Engineer: How does a small binder grip a site that mixes aromatic rings, aliphatic side chains and polar groups? This one belongs to a DinB family protein from Bacillales.

Target: MLFPYRNDLRKTLIPYLDELNDDSWNKKSYIYPKTISWIISHIAQSEDYWVNTVCFKSDTILTITEESKPSEILKGYISIRNHTDKLLHTINSTTLNEAVIVPTFSDGWVPPSEPTVNWLFNHVYTHEAYHIGQIAIIASLNELKKPLF

Starting minibinder: MTNVERAREELRQLQAEYPGVDWGFDPDEDSPEEIVAAVLAKMTLDHYLSADALARLNQAALRLVRPDQ

Co-folded model of the target and the binder:
């Protein structure tokens, strides 16, 4: 099983998000204007882009934005991972080692490692974990119920 | 050592490990609130930091927000 722990943080995060009311999803702190809605939308859209556009050379599938209803943002977040997991099950060791073409970013960033399919999926999960950590910080700043991670 | 002092020490270590990153804060001179705002403003640190460094960063920022944890 490839990336067997990829969903471990979501086992805590998704029930937590499901219990938040819409006002909590959209709360802004004095010192940081981005919301839980923004962060979750960003994670989902980034996964959609990296997996579908960069890796599989197809169109992105999500239509949510940070201005969508929180219930639709959460649905999209779950849905993109279900789609990614289906694609992951089609991947074998030969495919994992194939090079991916990473597009030029405006800030000049280049991947620090050889950009393979394996690297790309690891990048998607690392990016998610990073932003999930930011949700814990945002929840504390906004005096919301704290997630247990 | 206090949780704030532990957080500042961890942030110093991270900055030393990644000197090419534009961190946007001084772990010794900036207030906990200023540091947390700067950490949250960085949206692409996953491009530069290892998974372990990202976890350490988020935990340090969380200690600054939850100092009694």
């Amino acid at each position: 099983m490839l990336f067997p722990y990829r969903n471990d943080l979501r086992k805590t995060l998704i029930p937590y998000l499901d219990e938040l009311n819409d006002d909590s999803w959209n709360k802004k702190s004095y010192i940081y204007p981005k919301t839980i809605s923004w962060i979750i939308s960003h994670i989902a859209q980034s996964e959609d882009y990296w997996v579908n556009t960069v890796c599989f050379k197809s169109d992105t599938i999500l239509t949510i934005t940070e201005e969508s209803k929180p219930s639709e943002i959460l649905k999209g977040y779950i849905s993109i991972r279900n789609h990614t997991d289906k694609l992951l099950h089609t991947i074998n060791s030969t495919t994992l080692n194939e090079a991916v073409i990473v597009p030029t970013f405006s800030d000049g960033w280049v991947p620090p490692s050889e950009p393979t399919v394996n690297w790309l999926f690891n990048h998607v999960y690392t990016h998610e974990a990073y932003h999930i950590g930011q949700i814990a910080i945002i929840a504390s700043l906004n005096e919301l119920k704290k997630p247990l991670f | 050592m206090t949780n704030v002092e532990r957080a500042r020490e961890e942030l110093r270590q991270l900055q030393a490990e990644y000197p090419g990153v534009d961190w946007g804060f001084d772990p010794d001179e900036d207030s906990p609130e200023e540091i947390v705002a700067a950490v949250l403003a960085k949206m692409t640190l996953d491009h530069y930091l290892s998974a372990d460094a990202l976890a350490r960063l988020n935990q340090a920022a969380l200690r600054l927000v939850r100092p009694d944890q």

Analyst: It has to cover nonpolar surface without stranding polar atoms away from water. The target presents H127, Y130, Q134, I137 and L141 on helices, with I31, Y32, D107 and W109 in loops. The binder meets them with its second and third helices and the loop between. All the structures and outcomes here come from computation, and none from measurement.

Engineer: Each design is compared with the best so far, the parent. What does E33→L do in the binder's second helix?

Analyst: It comes out far behind in the prediction. E33 rests against target I31, which would seem a natural partner for leucine, yet the variant has no reliable placement on the target. That contact does not explain the loss, and the parent stays.

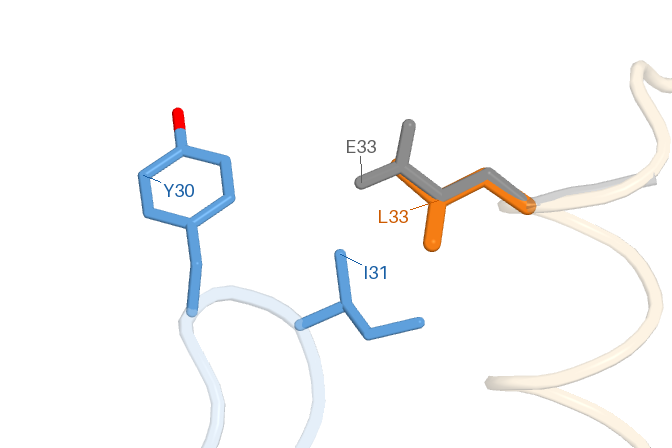
E33→L overlaid on the parent's pose near target Y30 and I31, with the old side chain gray, the new one orange and target residues blue. Dashes in these pictures mark polar contacts in a single prediction; the description keeps to bonds found in a majority of the models.

Engineer: And H47→R, in the connecting loop?

Analyst: This is a far better predicted binder, and it becomes the parent. Histidine lies against target W109. Arginine keeps that contact, adding a backbone hydrogen bond to W109 and a salt bridge with target D107. Its long, positively charged side chain plausibly suits an aromatic ring with an acid nearby.

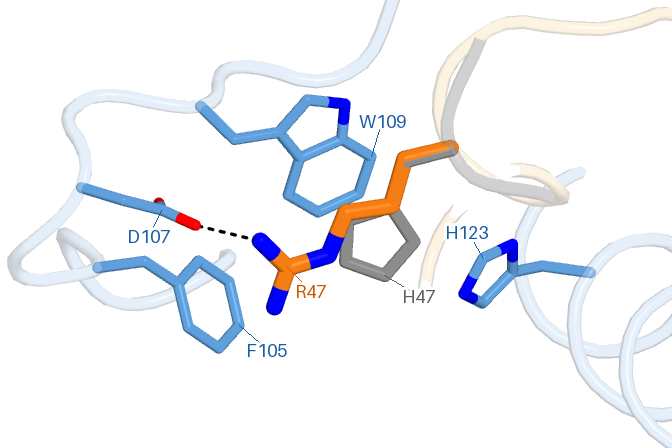
H47→R with target F105, D107, W109 and H123.

Engineer: What about V65→A in the third helix?

Analyst: It is about level by the score, so the parent keeps valine. V65 sits against target S140 and L141, whereas alanine only grazes them and I137. Binder R66 also loses its hydrogen bond to S140. These contacts appear to contribute little.

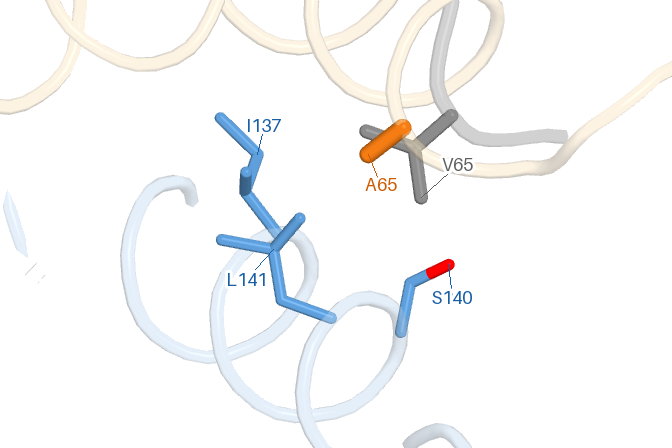
V65→A beside target I137, S140 and L141.

Engineer: How does L62→N fare, a turn earlier in that helix?

Analyst: It underperforms badly in silico and is dropped. Leucine covers target A136 and I137, while the asparagine variant yields no trustworthy pose. A polar amide is probably a poor replacement over those nonpolar side chains.

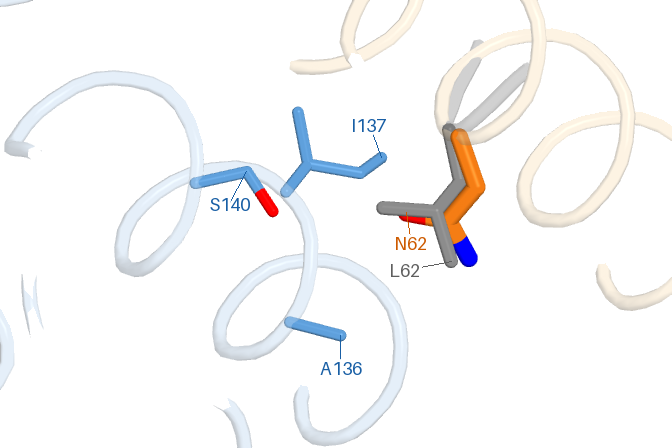
L62→N overlaid on the parent's pose, with target A136, I137 and S140.

Engineer: Back in the second helix, what happens with L40→I?

Analyst: It is predicted to weaken binding greatly, so leucine stays. L40 nestles among target Y32, Q134, I137 and I138, and its backbone hydrogen-bonds to Y32. With isoleucine, the binder's position is uncertain. The two are equal in size, which suggests that shape matters: isoleucine branches closer to the backbone.

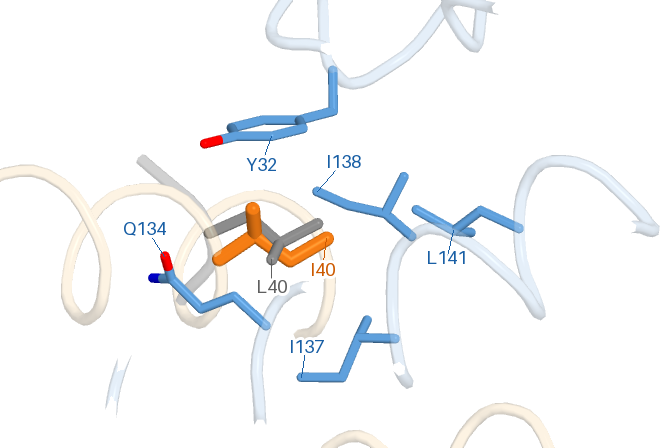
L40→I overlaid on the parent's pose among target Y32, Q134, I137, I138 and L141.

Engineer: What comes of L40→Y/L54→Y/Q69→M together?

Analyst: The design is far inferior by the score and is set aside. In the parent, L40 occupies that cluster, L54 leans on target Y130, and the terminal Q69 merely brushes target K146. No dependable complex emerges for the variant. The tyrosines may crowd the interface, but no single substitution can be blamed.

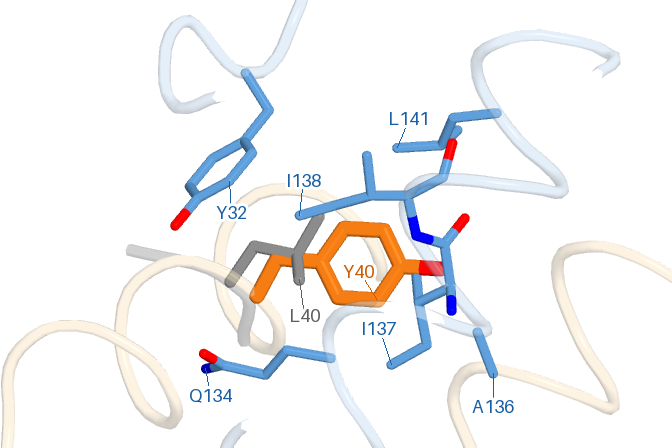
L40→Y overlaid on the parent's pose, with target Y32, Q134, I137 and I138.

Engineer: And D46→L in the loop?

Analyst: It is a much poorer predicted binder and is not kept. Both side chains lie against target H127 and Y130. Although binder N58 gains contact with Y130, binder K42 loses its backbone hydrogen bonds to target Y130 and Q134, and L40 loses target I138. Leucine may disturb how the loop sits.

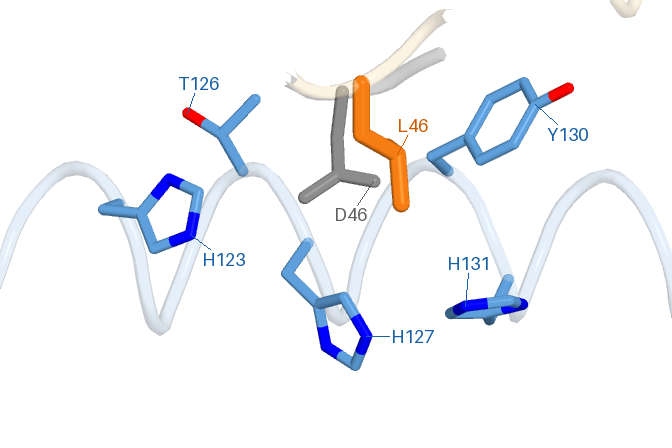
D46→L near target H123, T126, H127, Y130 and H131.

Engineer: What does N58→W do in the third helix?

Analyst: It falls far behind in the prediction, leaving the parent unchanged. N58 hydrogen-bonds to the backbone of target Y130 and fits against G133 and I137. The tryptophan variant has no convincing pose. Glycine lets a neighboring helix approach closely, likely leaving little room for so large a ring.

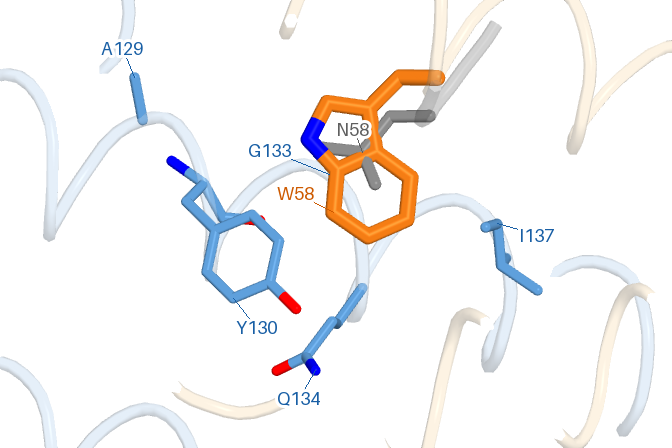
N58→W with target Y130, G133, Q134 and I137.

Engineer: And N58→D at the same position?

Analyst: This is far inferior by the score too, and asparagine stays. Aspartate is nearly the same size, yet its placement is also unresolved, so bulk cannot be the whole story. It lacks the amide that can donate a hydrogen bond to the backbone of target Y130, and it would put charge in a close-fitting spot.

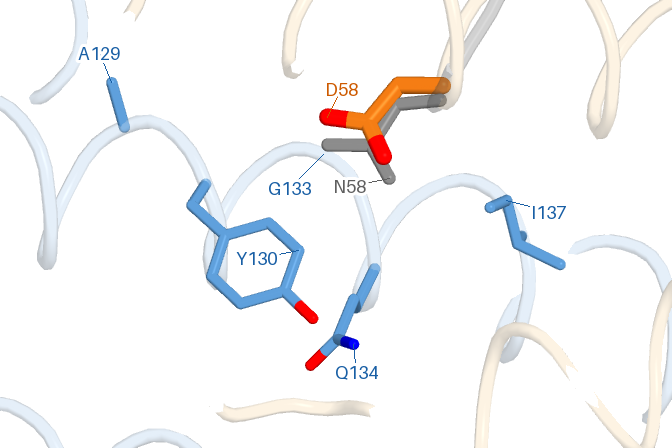
N58→D overlaid on the parent's pose near target Y130, G133, Q134 and I137.

Engineer: How about T44→D, in the loop?

Analyst: It outperforms the parent in silico and replaces it. Threonine only skims target Y130, while aspartate lies near the like charge of target D107, ordinarily a drawback. The contacts do not account for the gain.

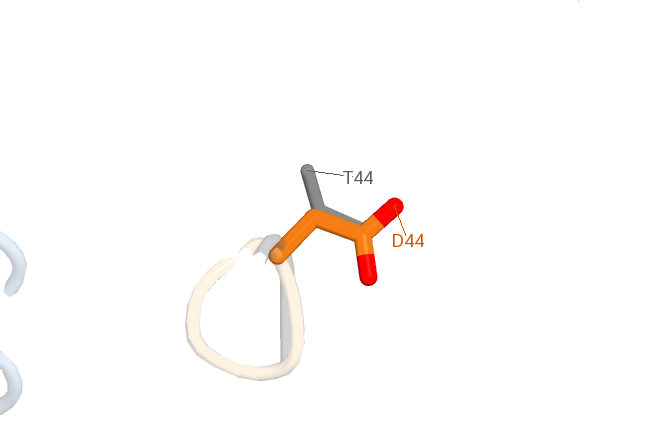
T44→D, with no target residue close enough to be drawn.

Engineer: What is the result of W23→F/E33→L/D46→H?

Analyst: The combination is predicted to strengthen binding, and all three substitutions carry forward. Binder position 23 makes no consistent target contact with either ring. In this parent, E33 hydrogen-bonds to target Y30 and touches Y30 and I31; leucine keeps only I31. H46, like aspartate, rests against target H127 and Y130.

Elsewhere, binder V39 gains a backbone hydrogen bond to target Q134. Binder R66 bonds to the backbone of target S140 and is no longer near the like charge of K146, while binder A61 loses target I137. No substitution can take the credit alone. E33→L fared very poorly by itself in the starting design, so either its effect depends on context or the others outweigh it.

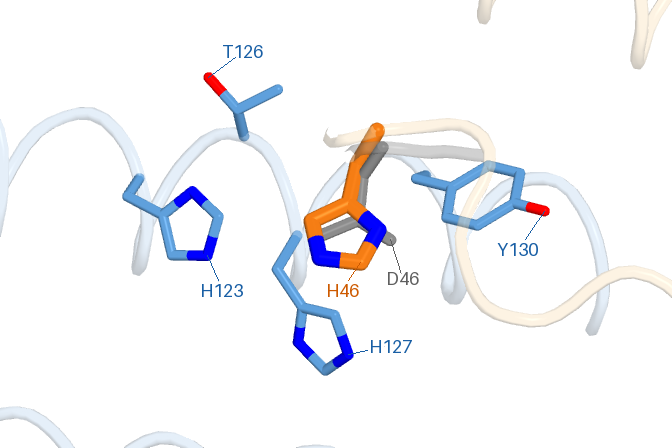
D46→H beside target H123, T126, H127 and Y130.

Engineer: What happens with L45→W, also in the loop?

Analyst: It underperforms by a wide margin in silico and is discarded. Tryptophan meets target Y130 as leucine does, and binder A61 regains target I137. However, the binder's second helix loses contacts: L33 with target I31, V39 with Q134, and L40 with I138. Accommodating the larger ring may displace that helix.

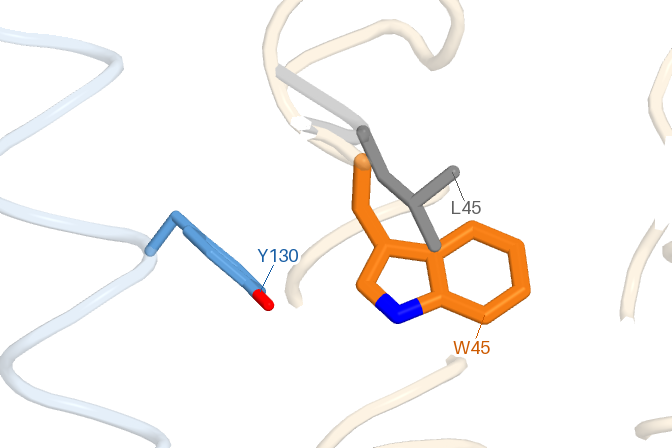
L45→W next to target Y130.

Engineer: And L40→F?

Analyst: It is a far poorer predicted binder, so L40 remains. Phenylalanine reaches the same target residues, Y32, Q134, I137 and I138, and binder A61 and L62 gain contacts. But the backbone hydrogen bond to Y32 disappears, as do those from binder V39 and K42 to Q134, and binder V36 leaves target L141. As with isoleucine, being hydrophobic seems insufficient without leucine's shape.

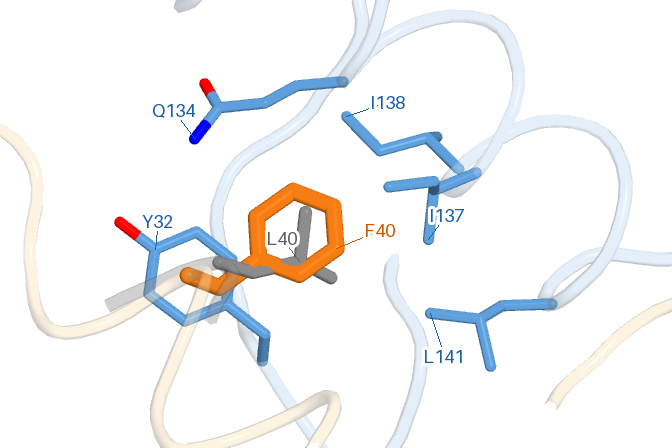
L40→F among target Y32, Q134, I137, I138 and L141.

Engineer: How does K42→E/L45→E/L54→M compare?

Analyst: It comes out well behind in the prediction, a large loss, and the parent stands. K42's backbone bonds to target Y130 and Q134, and L45 covers Y130; neither glutamate holds a lasting contact. M54 still meets Y130, as leucine does. The binder shifts, with L40 trading its backbone bond to target Y32 for one to Q134. The added acids may unseat the loop, though their effects are not separated from methionine's.

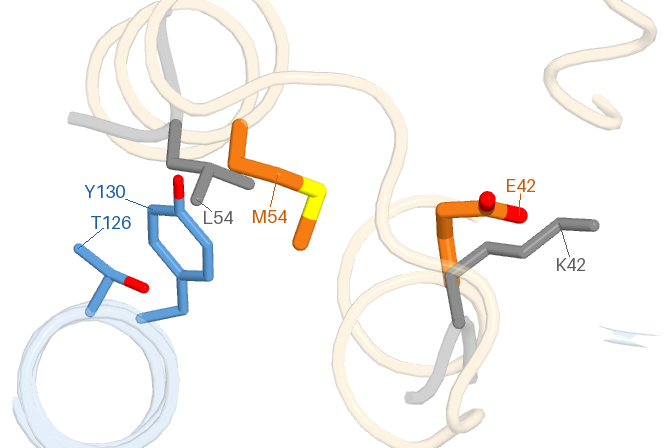
L54→M and K42→E with target T126 and Y130.

Engineer: What about L33→K in the second helix?

Analyst: It is predicted to weaken binding sharply and is not retained. Leucine sits against target I31, which lysine scarcely reaches, although binder A61 regains target I137. Nonpolar contact may help in this parent, but that cannot be a general rule, since the starting design fares far better with glutamate than with leucine.

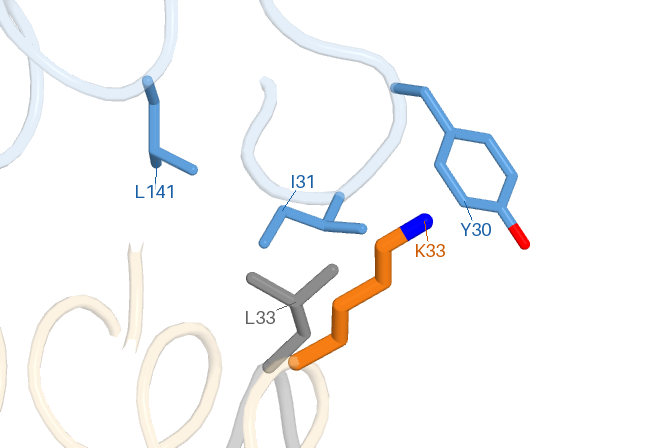
L33→K near target Y30, I31 and L141.

Engineer: And R47→H, restoring the original loop residue?

Analyst: The reversal is far inferior by the score, so arginine stays. Histidine still touches target W109, but the salt bridge with D107 is gone, along with binder V39's backbone bond to target Q134. Arginine leads in both backgrounds, which supports the inference that the charge pair matters.

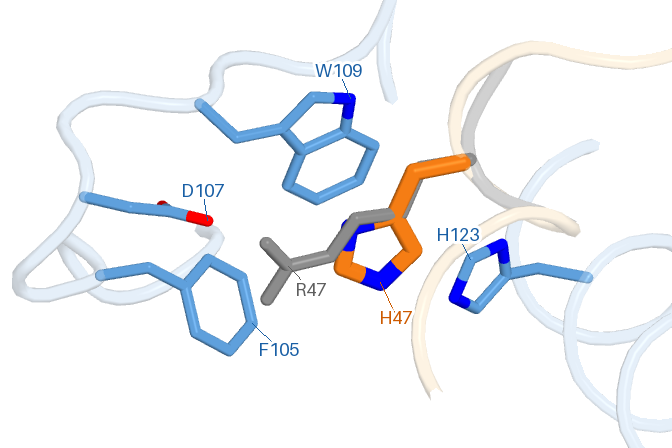
R47→H with target F105, D107, W109 and H123.

Engineer: What does L40→Y/A41→Y/L54→Y do?

Analyst: It underperforms heavily in silico and is not adopted. In the parent, L40 fits beside target Y32 and I137, A41 just brushes Y32, and L54 meets target Y130. The variant cannot be placed with confidence. Crowding is plausible and agrees with L40→F, but the individual tyrosines' effects remain unknown.

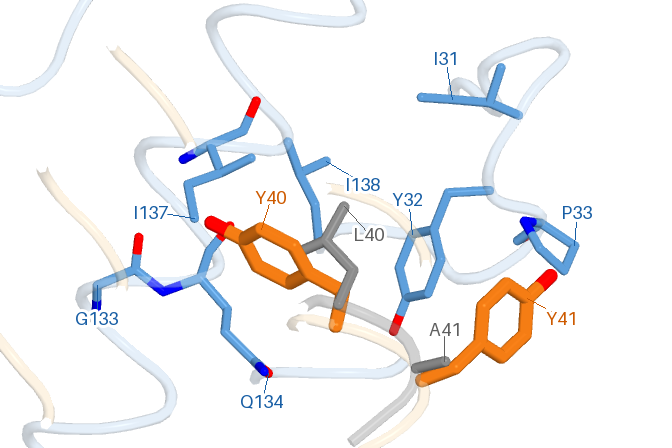
L40→Y and A41→Y overlaid on the parent's pose near target I31, Y32, Q134, I137 and I138.

Engineer: Which design is best overall?

Analyst: The one carrying W23→F/E33→L/T44→D/D46→H/H47→R. It is a far better predicted binder than the start, with a confidently modelled interface.

Final minibinder: MTNVERAREELRQLQAEYPGVDFGFDPDEDSPLEIVAAVLAKMDLHRYLSADALARLNQAALRLVRPDQ

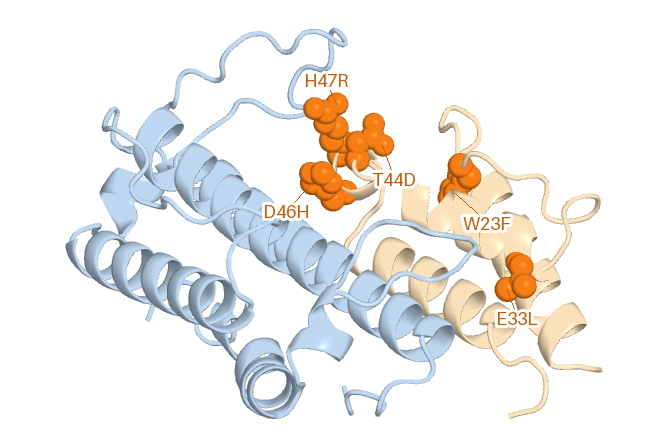
The whole final complex, with the target pale blue, the binder pale orange and side chains that differ from the start as orange spheres.

Engineer: So what does this target want from a binder?

Analyst: The predictions favor closely fitted side chains and one well-placed charge. Binder position 40 wants leucine among target Y32, Q134, I137 and I138. Position 58 wants asparagine's compact amide at the backbone of target Y130, and position 62 favors leucine over target I137. At 47, arginine serves both target D107 and W109.

The favored design also surrounds target Y130 with binder L45, H46 and L54, and keeps backbone hydrogen bonds from V39, L40 and K42. Binder M43 meets target W38 and H131, and Y48 meets W109, though neither is varied. Aspartate is favored at 44 for unclear reasons, F23, L33 and H46 are supported as a set, and position 65 tolerates alanine.

The predictions argue against isoleucine or aromatic rings at 40, tryptophan at 45 or 58, aspartate at 58, asparagine at 62, leucine at 46, histidine at 47 and lysine at 33. Above all, they disfavor side chains that keep their local contacts at the expense of the backbone hydrogen bonds around them.